# Fitting a minibinder to a PqqD family protein

A leucine projects from a strand of our target, a PqqD family protein from Bacillota, and two helices of an 88-residue minibinder close around it. Nearby lie an arginine, some acidic side chains and a loop bearing an asparagine.

Target: MIKKKGTFVLRQLMEDFILIPCGKTAETVNQVLTLSETAAFIYERAESAKTAEQLVRLVSREYQVDEEDVREDVEEILETLKTAGILEETEEKA

Starting binder: SEEEEELEEERENLLDIAELLKYVIEVRIKKTKDPEEKEVYENALKEIEELIEKIKTAEINEEVVEEFYKGLKEIIKKIQEFMREINQ

A model of the two together, with the target as the first chain:
Amino acid sequence: MIKKKGTFVLRQLMEDFILIPCGKTAETVNQVLTLSETAAFIYERAESAKTAEQLVRLVSREYQVDEEDVREDVEEILETLKTAGILEETEEKA
Amino acid sequence: SEEEEELEEERENLLDIAELLKYVIEVRIKKTKDPEEKEVYENALKEIEELIEKIKTAEINEEVVEEFYKGLKEIIKKIQEFMREINQ
């Protein structure tokens, strides 16, 4: 299960997307992050999608590309966001 | 006109982003114990405040809007580059 950590807003800045900390998160996070269009798409839907597999399907549908052709990119983006401390993946509880 | 509405929407987007960045800058100025970091962010604050005033008052067209977006990107880039230097 994928969850968002902290409070950020996502804004488009020309061809780039910027993730900006706000609220209490701005007091502890001192970075503004630049995301690709695909990474921004994933970030916005990660929590509702809950899993990497569902995100692969959503990306596949949005960009009209086979799931197998985007799986590695989606997984790499998720790993990057988790390493940055913006997303976390936990085991689903019943 | 539709073109004027689109340009005014861009002005609103520019101001929204600029105000969000200003808040982040102000928080860092207040919290930092590093005089070099404080100086970087104080300079960024001056730049973002000047840009906000220009965005609010300018006669806008596509070229001016693009210049404002580039100005915001430059401020963000300076902040990001500084943070990479001190974390490395």

All structures here are computed, and every verdict on binding is a prediction from a modeled interface, not a measurement. Each variant mutates the binder and is compared with the reference, the best design so far.

## Around the target's loops and short helix

Carrying E to D at position 37, the binder is predicted to attach more firmly. In helix 2, E37 only grazes target N30, and the shorter D37 has no lasting contact. The benefit may be indirect: binder R28 gains hydrogen bonds to the backbone of target A26 and E27, and binder V27 now meets A26. This variant becomes the reference.

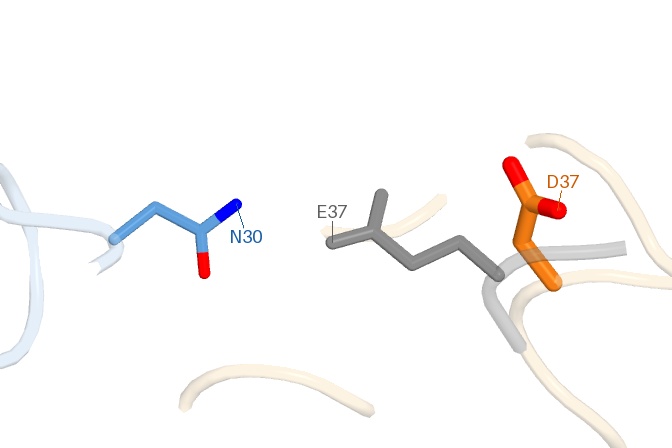
E to D at position 37 near target N30, with the old side chain gray, the new one orange and target residues blue. In every panel, a dashed line is a polar contact in that particular model; the description keeps to bonds found in a majority of the models.

The next variant combines Y to N at position 23 with Y to I at position 69, and predicted affinity falls. In helix 1, N23 hardly reaches target A26, which the tyrosine covered. In helix 3, I69 keeps the contacts with target L13 and M14. Lost cover on A26 is a plausible cause, though neither mutation is isolated.

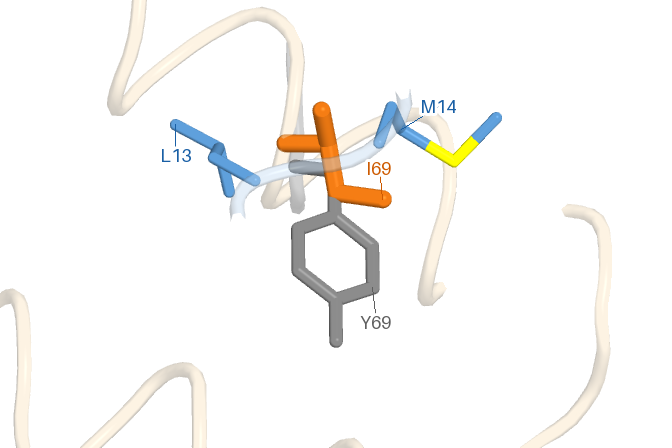
Y to I at position 69, with target L13 and M14.

With V to M at position 27 and N to H at position 87, the model suggests a weaker binder. M27 rests against target A26 and E27 as valine did. H87, near the end of helix 3, loses the asparagine's hydrogen bonds to target N30 and its backbone, making it the likelier culprit.

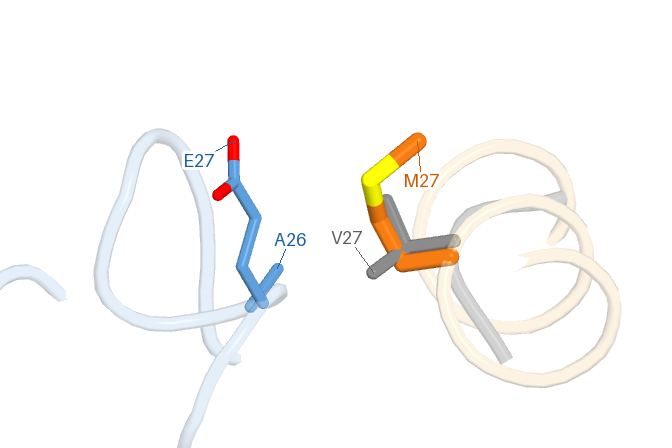
V to M at position 27, with target A26 and E27.

## Helix 3 and its neighbors

L to I at position 72, paired with K to Y at position 73, is computed to destabilize binding. Both new residues still touch target L13. Lysine's salt bridges to target E15 and D16, however, give way to a hydrogen bond to D16. An uncharged ring probably suits this acidic patch less well.

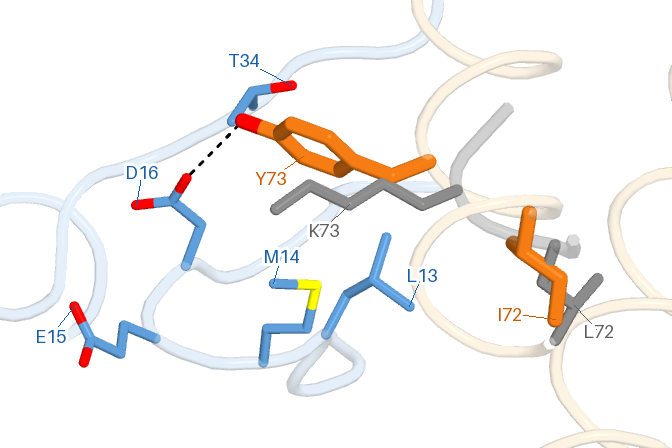
K to Y at position 73 and L to I at position 72, with target L13, E15 and D16.

With Y to R at position 41 and K to R at position 73, the modeled grip is looser. R41, in helix 2, loses tyrosine's hydrogen bond to target N30. R73 keeps the positive charge and the bridge to target D16, but leaves E15 and L13. Either mutation could be responsible.

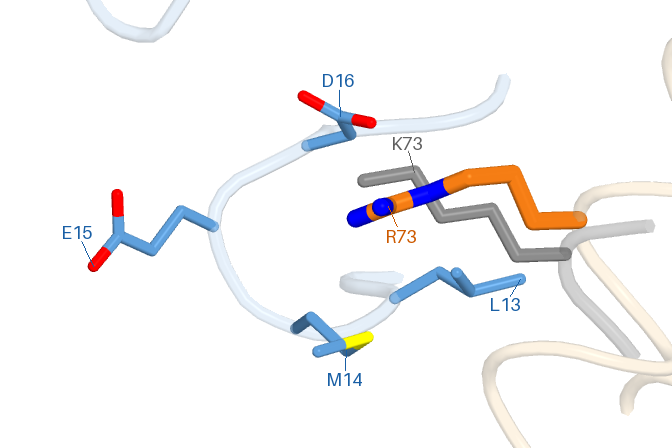
K to R at position 73, with target L13, E15 and D16.

L to F at position 72 leaves predicted binding severely impaired. The ring contacts target L13 just as leucine did, so the contacts do not explain so large a drop. Perhaps this spot cannot comfortably hold a bulky, rigid side chain.

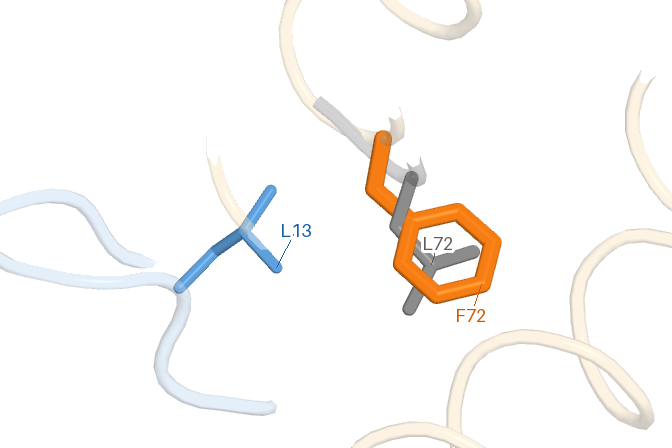
L to F at position 72, with target L13.

Carrying N to Y at position 87, the binder is expected to attach less firmly. Tyrosine replaces neither of asparagine's hydrogen bonds to target N30, and binder Y41 loses its bond there too. Like histidine earlier, the ring seems a poor substitute for a small amide.

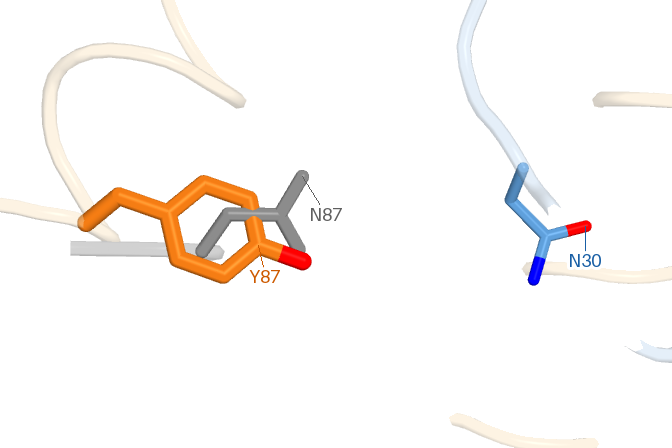
N to Y at position 87, with target N30.

Shortening Q to N at position 80 lowers predicted affinity. Glutamine hydrogen-bonds to both target T34 and the backbone of V32. Asparagine keeps the backbone bond and leans on target Q31, but loses T34, apparently because it is one carbon too short to span both partners.

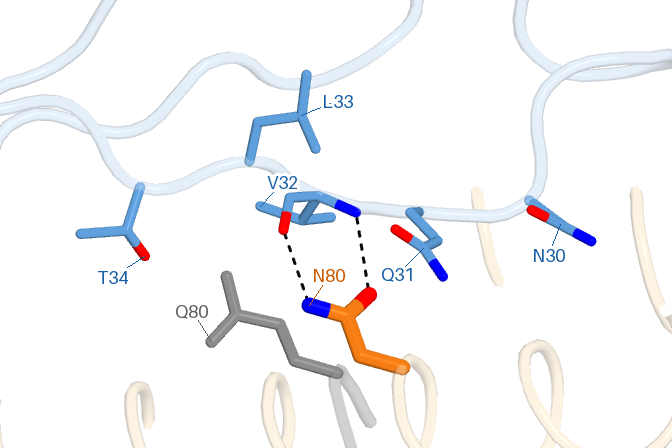
Q to N at position 80, with target Q31, V32 and T34.

## Helix 1 across the strands and short helix

With I to M at position 17 and Y to M at position 69, the binder is probably about as strong as the reference. M17 extends isoleucine's contact with target R11 to L13 and I18, while M69 keeps target L13 and M14. Binder L20 and V27 lose contact with target R11 and A26 respectively, which may offset the gains. The reference stays.

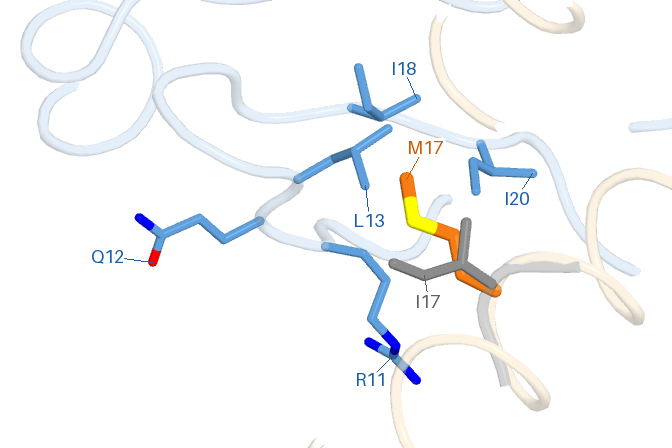
I to M at position 17, with target R11, L13 and I18.

Together, D to Q at position 16 and Y to H at position 41 are predicted to be destabilizing. Binder D16's salt bridge with target R11 becomes a hydrogen bond from a neutral amide, and H41 loses hold of target N30. The missing charge pair may matter, but the two effects cannot be separated.

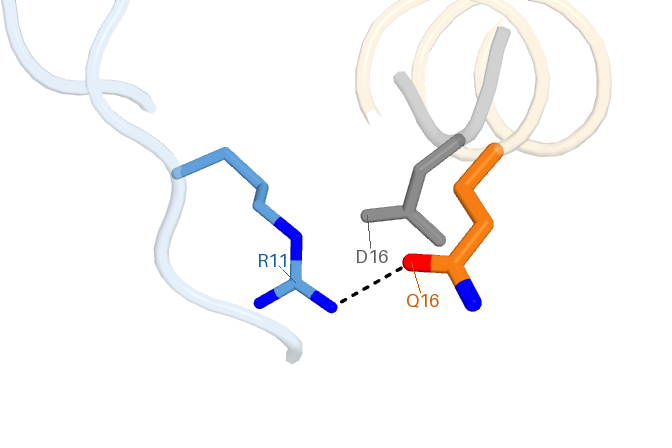
D to Q at position 16, with target R11.

With V to T at position 27 and L to I at position 72, the computed hold is weaker. T27 still meets target A26 and E27, and I72 still meets target L13, so the contacts offer no explanation. Threonine's added polarity or isoleucine's different branching could be at fault.

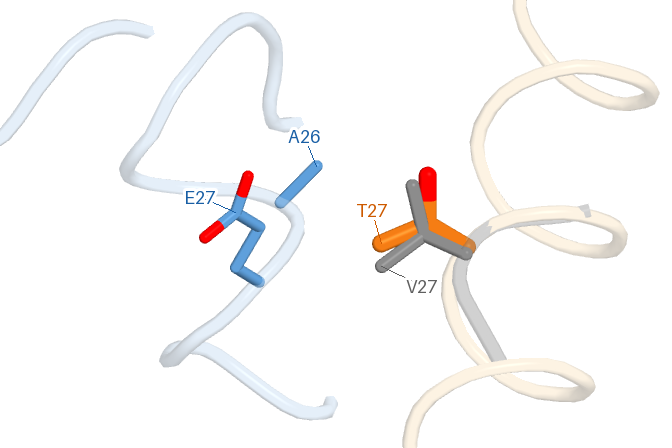
V to T at position 27, with target A26 and E27.

N to S at position 13, with L to Q at position 20, impairs predicted binding. Binder N13 only brushed target Q12, and serine has no stable contact. Q20 keeps target V9 and I20 and adds a hydrogen bond to the backbone of P21, but leaves R11. That bond may not repay placing a polar amide on a greasy surface.

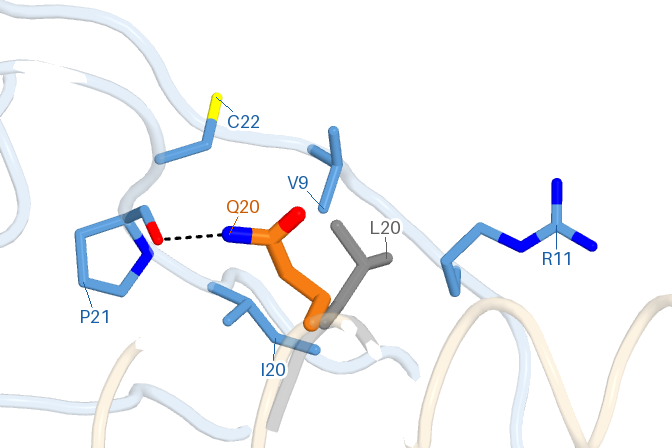
L to Q at position 20, with target V9, R11, I20 and P21.

## The rim and the core beside it

Carrying N to Q at position 13, the binder should attach about as firmly as before. The faint contact with target Q12 disappears, suggesting it contributed little. The mutation is not kept.

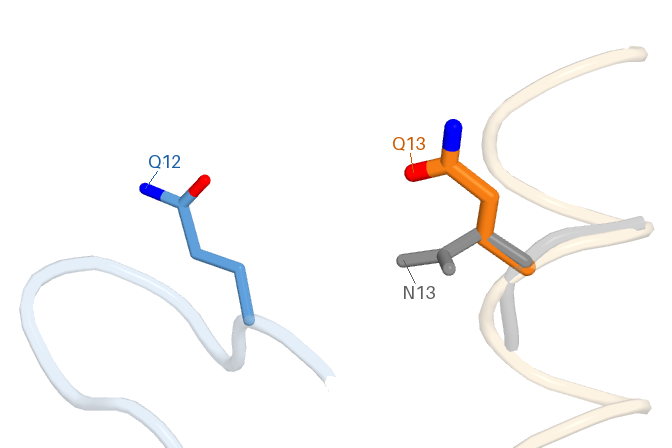
N to Q at position 13, near target Q12.

Under Y to F at position 41, predicted affinity holds steady. Without the hydroxyl, the hydrogen bond to target N30 goes and the ring only skims it. That bond therefore looks dispensable, and its loss alone is unlikely to explain the earlier R41 and H41 variants. The reference is unchanged.

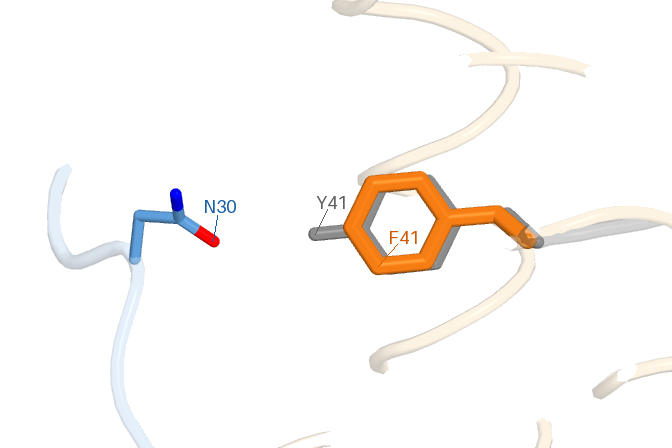
Y to F at position 41, near target N30.

With K to A at position 70 and L to R at position 72, the model predicts a far weaker binder. A70 gives up a marginal contact with target M14, and R72 leaves target L13. The whole pose shifts, with binder I76 and I79 moving onto L13 and Y69 moving off. A charge at this nonpolar spot is the likelier cause, though it is not tested alone.

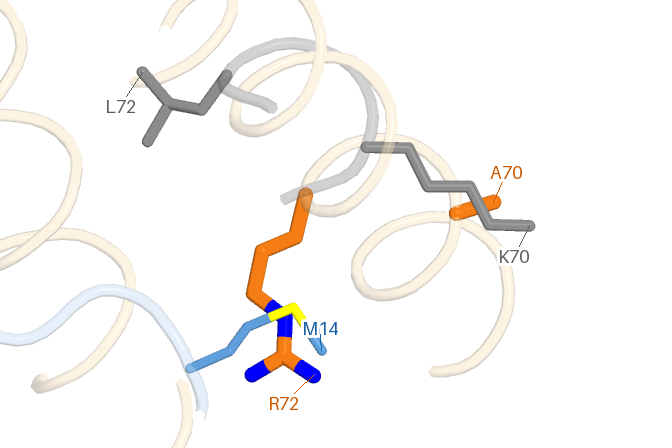
L to R at position 72 and K to A at position 70 near target M14, with the old binder overlaid on the new pose.

## Along the N30 loop

R to Q at position 28, with I to L at position 86, is computed to be neutral and is not adopted. Q28 loses arginine's hydrogen bonds to the backbone of target A26 and E27, though binder K31 picks up the E27 backbone, perhaps compensating. Position 86 just grazes target N30 either way.

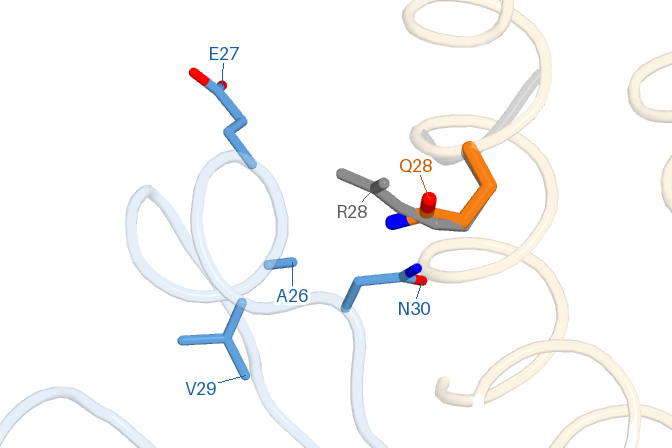
R to Q at position 28, with target A26, E27, V29 and N30.

With V to W at position 24 and I to V at position 86, the binder is predicted to hold more firmly. V24 touched only target P21. Tryptophan also spreads over target A26, N30, Q31 and V32, and hydrogen-bonds to the backbone of V29. V86 remains at the fringe of target N30, so the large ring is the probable source of the gain, although it is not isolated. Both mutations are kept.

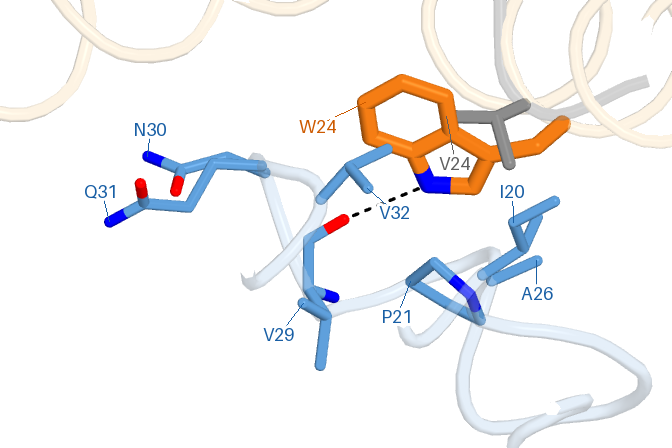
V to W at position 24, with target P21, A26, V29, N30, Q31 and V32.

## What this target wants

That last variant is the best overall and is predicted to bind better than the start, with a confidently modeled interface. It carries V to W at position 24, E to D at position 37 and I to V at position 86.

Final binder: SEEEEELEEERENLLDIAELLKYWIEVRIKKTKDPEDKEVYENALKEIEELIEKIKTAEINEEVVEEFYKGLKEIIKKIQEFMREVNQ

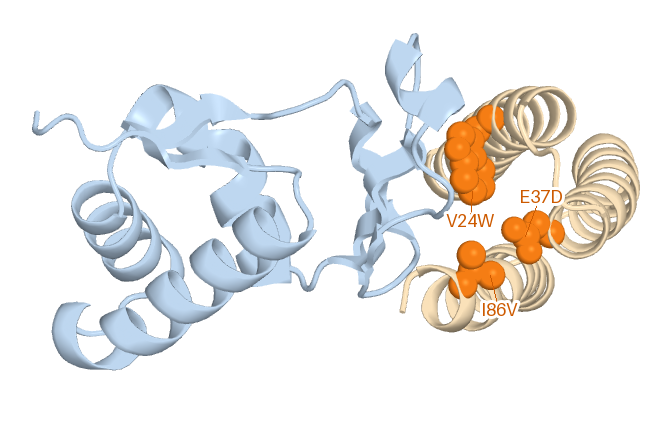
The final complex, with the target pale blue, the binder pale orange and side chains changed from the start as orange spheres.

The predictions favor nonpolar side chains of the right shape: leucine at binder position 72 against target L13, leucine at 20 on the strands, and tryptophan at 24 between target P21 and the N30 loop. For polar contacts, they favor glutamine at 80 to reach target V32 and T34, and asparagine at 87 for target N30. Paired mutations more tentatively support aspartate at 16 opposite target R11 and lysine at 73 opposite target E15 and D16. Aspartate is preferred to glutamate at 37, apparently indirectly.

Positions 13 and 86 look more forgiving, and 41 accepts tyrosine or phenylalanine. Above all, the predictions advise against a bulky ring or, probably, a charge at 72, followed by rings at 87 and a shortened amide at 80.